A tryptophan on a strand, near a helix that carries a leucine, a glutamine and a tyrosine, is the most distinctive residue of this site. The target is a thioredoxin domain-containing protein from Bowmanella, possibly just one domain of it, and the binder is a nanobody of 120 residues.

Target sequence: MKVQFIVPLLLLLSGCMMTAEDAPSQSPERSNGQADTPAPTSRSLLLEDPAFRAEYEAYVPSRDELRKMTALRGKGVLVFYGDWCHDSKREVPRLLKLLDESQVNPAWLQLVPVDRNKQEPSGLYKQYKLRYTPTIIVLDQGIETHRMVERPKHSMASDLTGL

Starting nanobody: DVQLVESGGGLVQAGGSLGLSCAASGTNSSFNTMGWYRQAPGKQREMVATSTSAGRTNYADSAKGRFTISRDNAKNTVYLQMNSLKPEDTAVYYCNYLGIGRSQLLASYWGQGTQVTVSS

Modelled complex:
Amino acid sequence: MKVQFIVPLLLLLSGCMMTAEDAPSQSPERSNGQADTPAPTSRSLLLEDPAFRAEYEAYVPSRDELRKMTALRGKGVLVFYGDWCHDSKREVPRLLKLLDESQVNPAWLQLVPVDRNKQEPSGLYKQYKLRYTPTIIVLDQGIETHRMVERPKHSMASDLTGL
Amino acid sequence: DVQLVESGGGLVQAGGSLGLSCAASGTNSSFNTMGWYRQAPGKQREMVATSTSAGRTNYADSAKGRFTISRDNAKNTVYLQMNSLKPEDTAVYYCNYLGIGRSQLLASYWGQGTQVTVSS
Repeated sequence: MKVQFIVPLLLLLSGCMMTAEDAPSQSPERSNGQADTPAPTSRSLLLEDPAFRAEYEAYVPSRDELRKMTALRGKGVLVFYGDWCHDSKREVPRLLKLLDESQVNPAWLQLVPVDRNKQEPSGLYKQYKLRYTPTIIVLDQGIETHRMVERPKHSMASDLTGL
Repeated sequence: DVQLVESGGGLVQAGGSLGLSCAASGTNSSFNTMGWYRQAPGKQREMVATSTSAGRTNYADSAKGRFTISRDNAKNTVYLQMNSLKPEDTAVYYCNYLGIGRSQLLASYWGQGTQVTVSS
């Protein structure tokens, strides 16, 4: 007999949806007159985690997705993720695999870890109105053009490029 | 790395006007978002108005119709014209620069703030 805890287990597996209470559009708490530099993770450090590494190795991008990724050349890519978040452990390695297999070099890639309340010290999470992890944002010359929230609506490549 | 200098704050009667300016230095990037946030006593900092280097603007509902943001990209300077000021506009106003600094990281930089006080 299937256990009635499937719903609670799905909520636990979707721990990325355990929100900061009313993720408010509020200012960072420590931003009085000083610049706060983000503390991003390197891709190599992120892939030392076995869960991230395993998904990176297992993911096989389609040819169509790889072709679409070429539209990210010269763009900025900003990623909010949680190392506690199952969806982040799935999607962020897939992004890295797509970039590697397509040989696309964005102008920059910034992997920003957040806590379980979807917060981090620099305040970028507030300025980009982070609600769920992972959130992958594409910026063209500093202007957001696309984002993928939590999981793709179509494919990751399609969501990030609009193609 | 990026430094912001605000000016133009002060004391004004309700219904009056003030202009704020903020100059950014320490970056070679021409692609950024600048704007103003404000923090009243006992409240959290909130967005007032932003402008991208491409000219896209965004206003808080409380500012629409009364405040106008503009910028001079050549000087990396952003301006906020505040009209029809109300006592509830009293706050410290902070300039914000969101962009790539010399560290090659997207970051948010803040000025030291300028006090705006609107007497009733």

All structures and all verdicts on binding here come from calculation, not experiment. Numbering runs sequentially along each chain, without an antibody scheme, and CDR1, CDR2 and CDR3 are the nanobody's variable loops. Each candidate makes substitutions in the parent sequence, the best nanobody so far, and is compared with it.

What does Y109→E do in the nanobody's CDR3?

Prediction: Computed binding goes down sharply. The tyrosine packs against A35 in a target loop, whereas the glutamate version cannot be placed on the target with confidence. A charged carboxylate is probably a poor replacement for an aromatic ring beside a methyl group. The parent sequence stays.

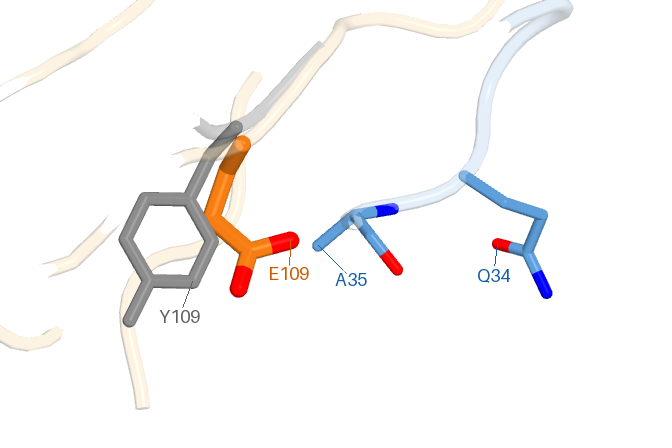
Y109→E is overlaid on the parent's pose near target Q34 and A35, with the old side chain gray, the new one orange and target residues blue. These views use one predicted model apiece and draw its polar contacts as dashes; some don't hold up in repeat predictions, and the text doesn't count them.

How does G101→N, also in CDR3, compare?

Prediction: The calculation favors it, and N101 enters the parent sequence. Neither residue keeps a steady contact with the target, so the contacts do not explain the gain. Replacing a flexible glycine might restrict the loop's shape.

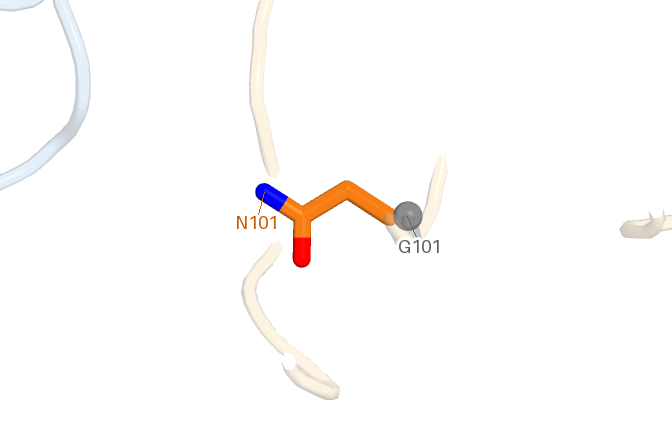
G101→N is shown with no target residue close enough to draw.

What follows from L105→T in CDR3?

Prediction: Predicted affinity decreases, and the leucine is kept. It rests on target P40 and Q110, which threonine only grazes. The nanobody's Y37 gains a hydrogen bond to target Q127, but a shorter, more polar side chain at 105 seems to cost more than that returns.

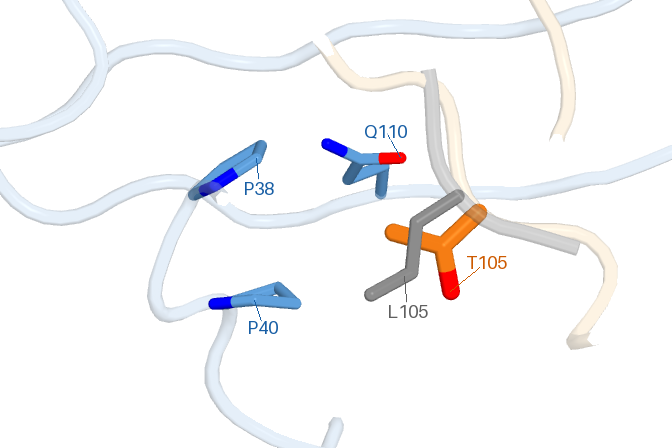
L105→T is shown with target P38, P40 and Q110.

What about the CDR3 pair L98→T and L106→V?

Prediction: The pair is predicted to be very harmful, and is dropped. L98 leans on target Y128. L106 nestles among target L78, W108, L124 and Y128, and its backbone hydrogen-bonds to target Q110. With both side chains shortened, no reliable binding mode emerges. Lost hydrophobic packing is a plausible cause, though it cannot be assigned to either position.

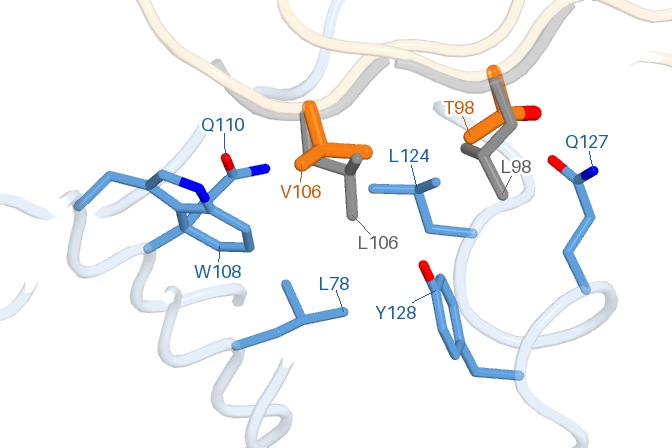
L98→T and L106→V are overlaid on the parent's pose near target L78, W108, L124 and Y128.

In CDR2, what is the effect of T52→R?

Prediction: The calculation strongly disfavors it, so T52 remains. Both side chains pack against target I143, leaving the drop unexplained by contacts. A long, charged residue may sit less comfortably beside this hydrophobic strand residue than a compact one.

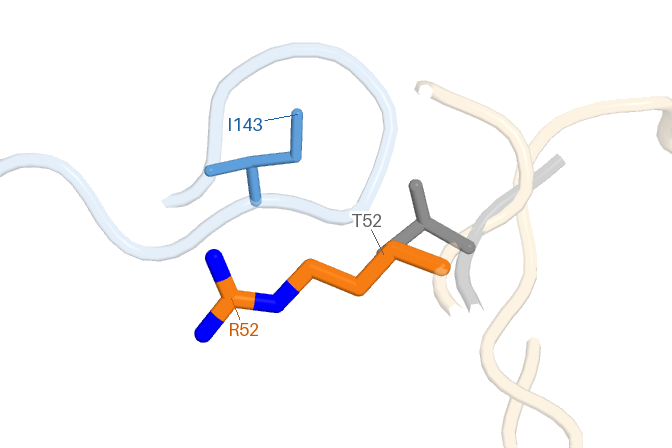
T52→R is shown beside target I143.

How does the design respond to I100→P in CDR3?

Prediction: Computed binding falls steeply, and the substitution is discarded. Isoleucine lies against target W108, a natural pairing of aliphatic chain and aromatic ring. With proline, the complex is too uncertain to interpret. Proline has less reach and constrains the backbone, and either could be responsible.

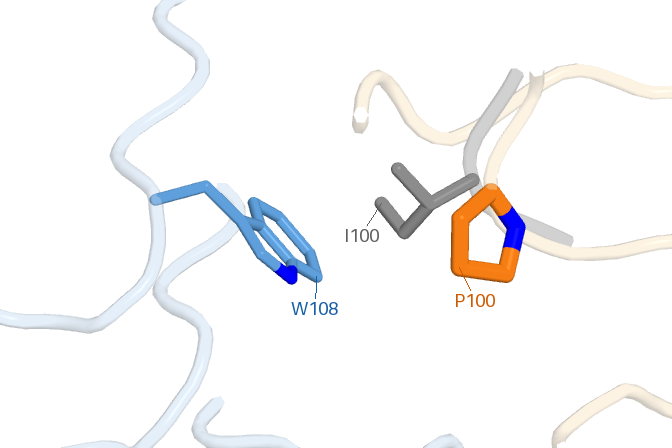
I100→P is overlaid on the parent's pose beside target W108.

What happens with L98→G and Y109→N together in CDR3?

Prediction: Predicted affinity decreases greatly, and neither is adopted. The side chains that meet target Y128 and A35 give way to a bare backbone and a small amide, and the nanobody has no dependable placement. Both substitutions remove nonpolar surface, but their shares of the loss are unknown.

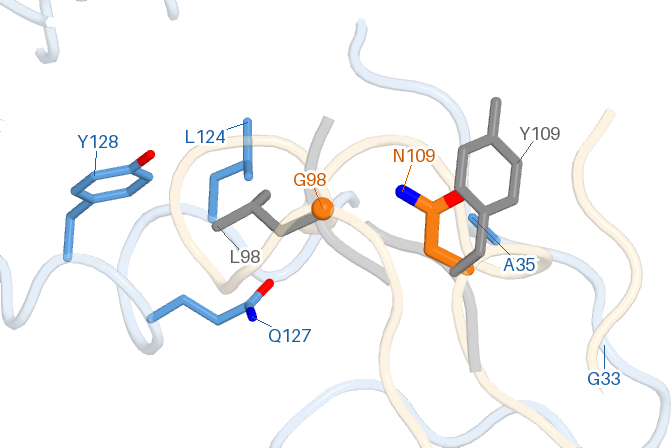
L98→G and Y109→N are overlaid on the parent's pose near target A35, Q127 and Y128.

Where does R102→S in CDR3 leave the design?

Prediction: It is predicted to be harmless, with no clear benefit, so the parent sequence keeps R102. Neither arginine nor serine engages the target consistently, which may be why losing both length and charge matters so little.

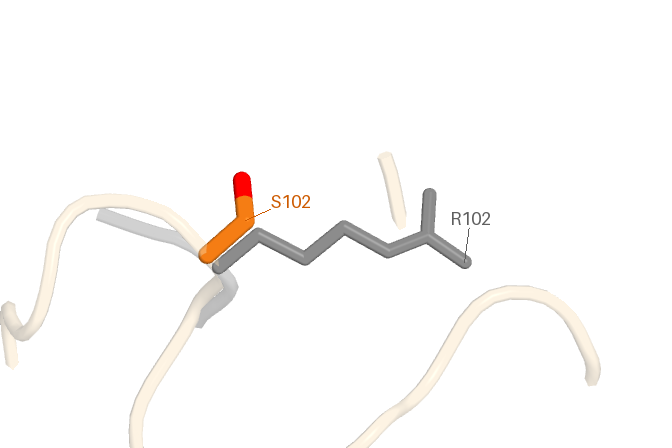
R102→S is shown without target residues, as none lies close enough.

What comes of F31→Y in CDR1 with A107→Y in the nanobody's CDR3?

Prediction: Computed binding goes down, and both are set aside. The original residues touch target Q141 and P38 respectively, while neither tyrosine finds a lasting partner. The nanobody shifts: its L98 leaves target Y128, and its R56 gains a salt bridge and a hydrogen bond to the backbone at target D140. The added bulk may force this move, though either tyrosine could be the cause.

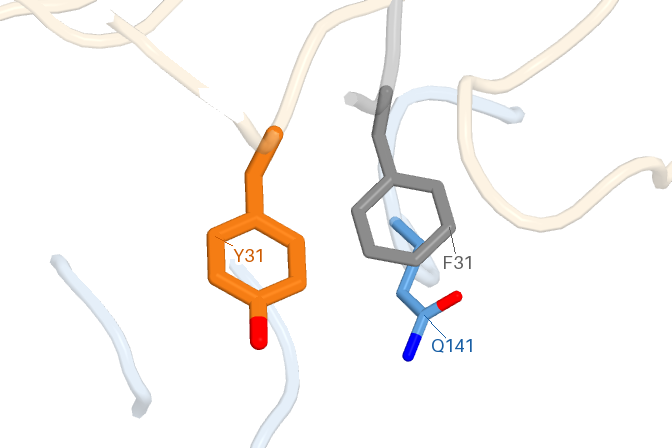
F31→Y is shown beside target Q141.

What does the calculation make of L106→R in CDR3?

Prediction: It is heavily disfavored, and L106 stays. The leucine fills the hollow formed by target L78, W108, L124 and Y128, and no convincing complex appears with arginine. Burying a charge among these largely nonpolar side chains would be costly.

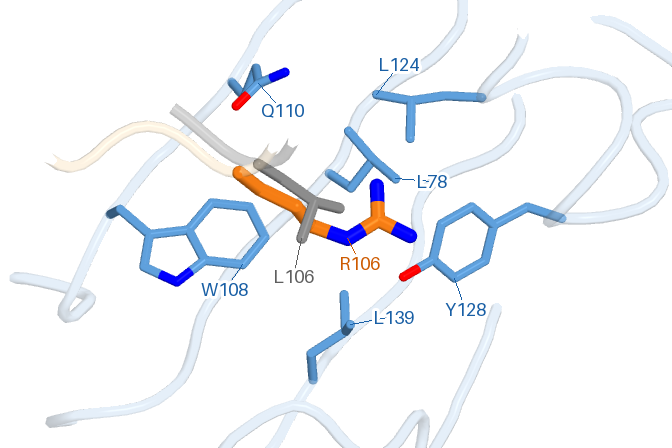
L106→R is overlaid on the parent's pose among target L78, W108, L124 and Y128.

And what of L98→R, earlier in the same loop?

Prediction: Predicted affinity drops a long way, leaving the parent sequence unchanged. Leucine packs against the ring of target Y128, but the arginine version has no trustworthy position on the target. Arginine can pair with aromatic rings, yet here its length or charge seems hard to accommodate against the helix.

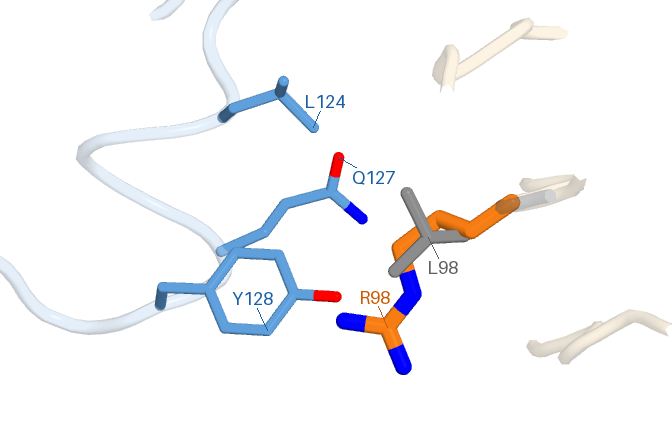
L98→R is overlaid on the parent's pose near target L124, Q127 and Y128.

How does R56→E in CDR2 fare alongside L98→T in CDR3?

Prediction: Together they are predicted to be very harmful, and are not retained. In the parent, R56 just brushes target I143 and L98 meets target Y128. The candidate's placement is unresolved. Glutamate might be repelled by target D140, but the effect of the charge reversal cannot be separated from that of losing the leucine.

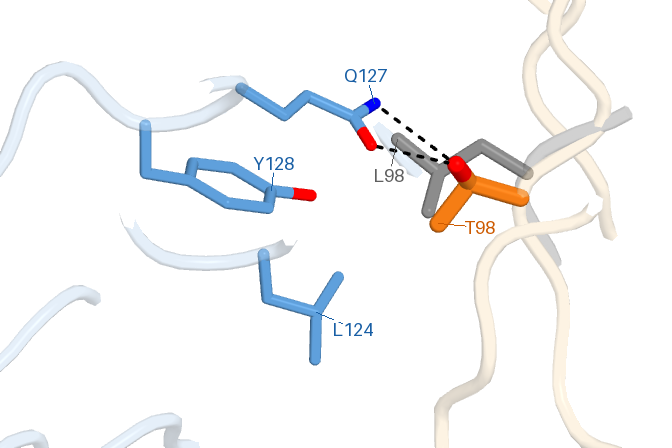
L98→T is shown near target L124, Q127 and Y128.

What results from N58→I in CDR2 and A107→V in the nanobody's CDR3?

Prediction: Computed binding goes up, and both join the parent sequence. Asparagine has no regular partner, whereas isoleucine packs against target I143. Valine keeps alanine's contact with target P38. Elsewhere, the nanobody's F31 reaches target G142, its Y37 hydrogen-bonds to target Q127 and its R56 forms a salt bridge with target D140, while its L98 and L106 lose packing on target Y128 and L78 respectively. The isoleucine pairing is an appealing explanation, but neither substitution is tested alone.

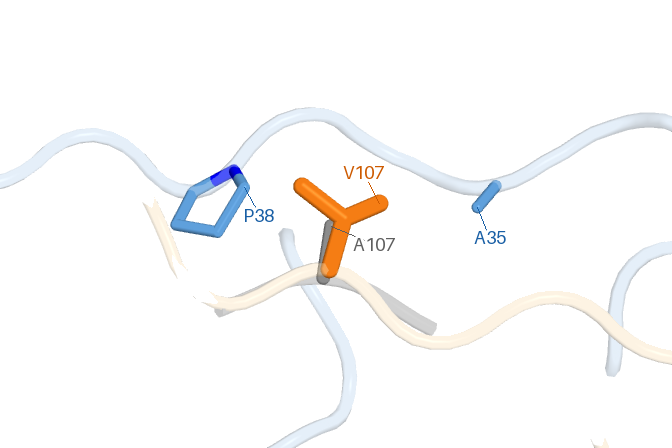
A107→V is shown with target A35 and P38.

What does L106→Y bring to CDR3?

Prediction: The calculation disfavors it, so leucine is retained. Tyrosine preserves the packing on target W108, L124 and Y128 and the backbone bond to target Q110. It also reaches target L78 and hydrogen-bonds to target Y128, and the nanobody's L98 meets target Q127. However, its F31 loses target G142 and its L105 loses target Q110. The larger ring may fill the hollow at the expense of the fit elsewhere.

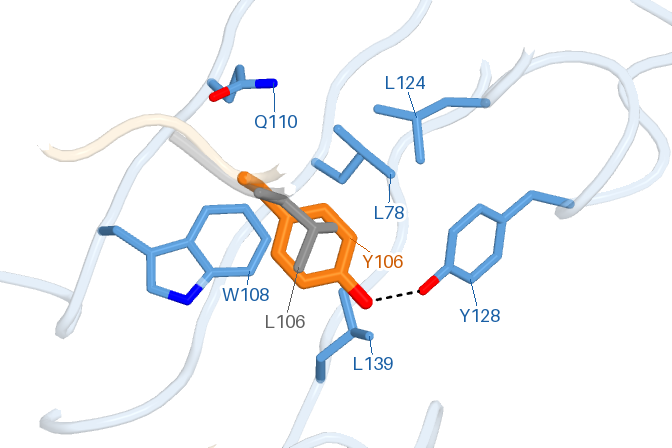
L106→Y is shown among target L78, W108, Q110, L124 and Y128.

How do N101→G and L105→E act together in CDR3?

Prediction: Predicted affinity decreases, and the parent sequence stands. Position 101 still has no stable contact. Glutamate at 105 touches target T37 instead of P40 and Q110, the nanobody's V107 loses target P38, and its D1 picks up target Q34. A charge probably suits the proline surface poorly, but this candidate also undoes an earlier gain, so both substitutions may contribute.

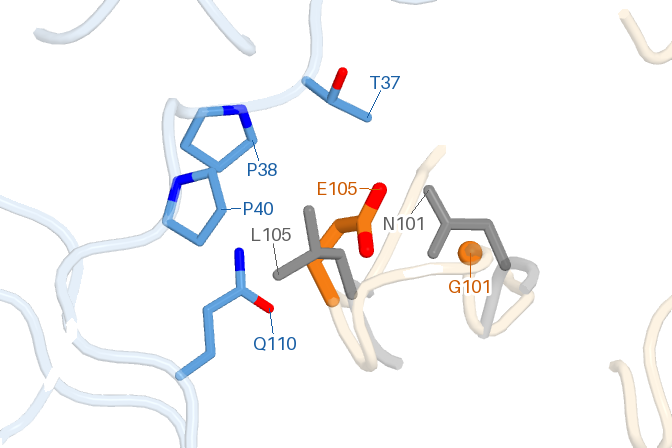
N101→G and L105→E are shown with target T37, P38, P40 and Q110.

In CDR1, what difference does T33→A make?

Prediction: It is predicted to be helpful, and A33 is carried forward. Threonine only skims target Q141 and G142, while alanine settles against G142. The nanobody's V107 loses its contact with target P38. Since glycine has no side chain, a small partner may allow a closer approach to the target's backbone.

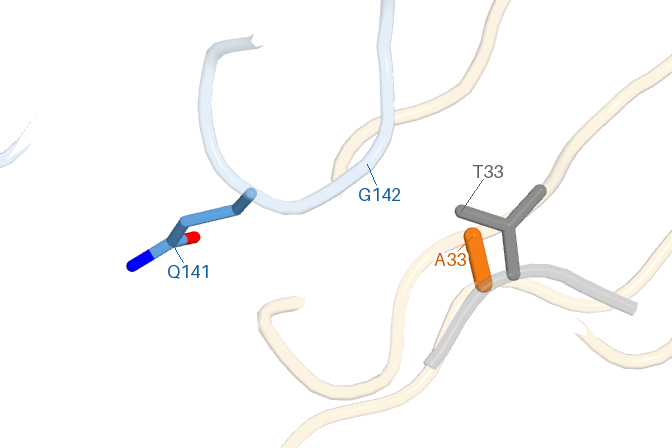
T33→A is shown beside target Q141 and G142.

What does L98→T do on its own in CDR3?

Prediction: Computed binding goes down, and L98 remains. In this parent, leucine makes only glancing contact with target Q127, Y128 and G142. Threonine hydrogen-bonds to target Q127, but the nanobody's Y37 loses its bond and packing there, and its R45 loses a salt bridge to target E29. The new hydroxyl may compete with a better partner for the glutamine.

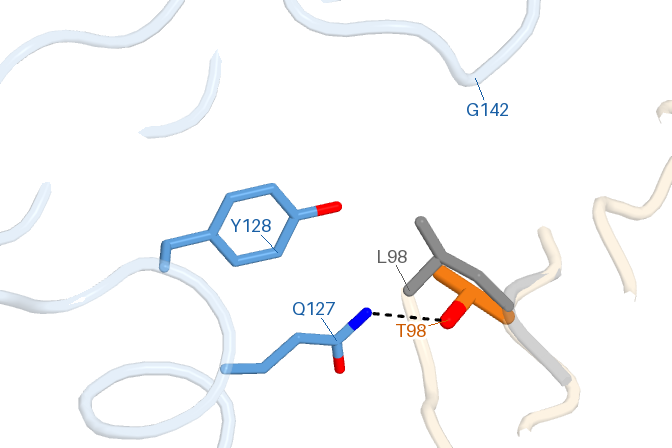
L98→T is shown with target Q127, Y128 and G142.

How does L105→I in CDR3 compare with the parent?

Prediction: Predicted affinity is about level, and the parent sequence keeps its leucine. Isoleucine holds on to target P40 but not Q110, while the nanobody's L106 and Y109 lose packing on target Y128 and Q34 respectively. Given the threonine and glutamate candidates, a sizeable hydrophobic group against the proline seems more important than its exact branching.

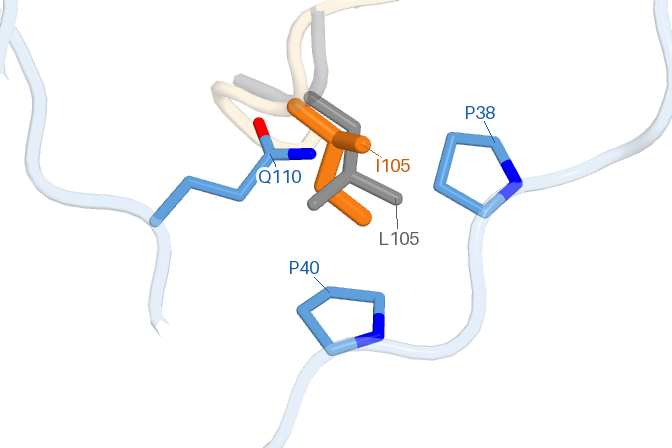
L105→I is shown with target P38, P40 and Q110.

The best design overall carries T33→A, N58→I, G101→N and A107→V. Its computed binding is far better than that of the starting nanobody, and its interface is modelled with confidence.

Final nanobody: DVQLVESGGGLVQAGGSLGLSCAASGTNSSFNAMGWYRQAPGKQREMVATSTSAGRTIYADSAKGRFTISRDNAKNTVYLQMNSLKPEDTAVYYCNYLGINRSQLLVSYWGQGTQVTVSS

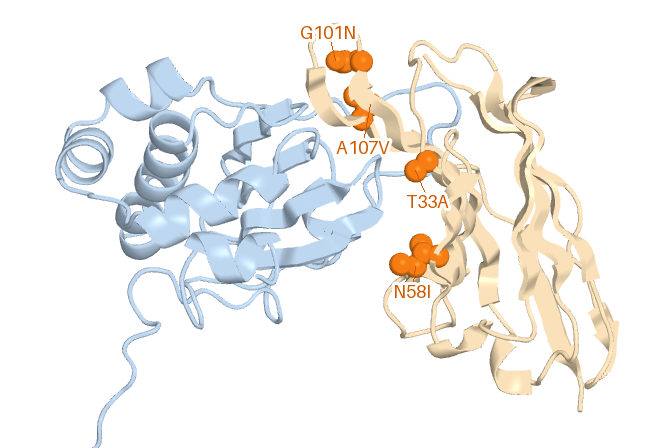
The final complex shows the target in pale blue, the nanobody in pale orange and the side chains that differ from the start as orange spheres.

Against this target, the predictions favor a hydrophobic CDR3. They prefer leucine at 106 among target W108, L124 and Y128, isoleucine at 100 against target W108, leucine or isoleucine at 105 on target P40, leucine at 98 near the helix, and tyrosine at 109 along target Q34 and A35. Asparagine is favored over glycine at 101 despite having no steady contact, while 102 accepts arginine or serine.

Around target D140 to I143, the favored design offers a small alanine at 33, phenylalanine at 31, compact threonine at 52, isoleucine at 58 and arginine at 56 for the aspartate. Its Y37, N96 and S108 hydrogen-bond to target Q127, and its R45 pairs with target E29, though these nanobody residues are never varied.

The predictions argue against arginine at nanobody positions 52, 98 and 106, glutamate at 109, proline at 100, and threonine at 98 or 105. They also disfavor tyrosine at 106, where extra contacts, including a new hydrogen bond, come with lower computed binding.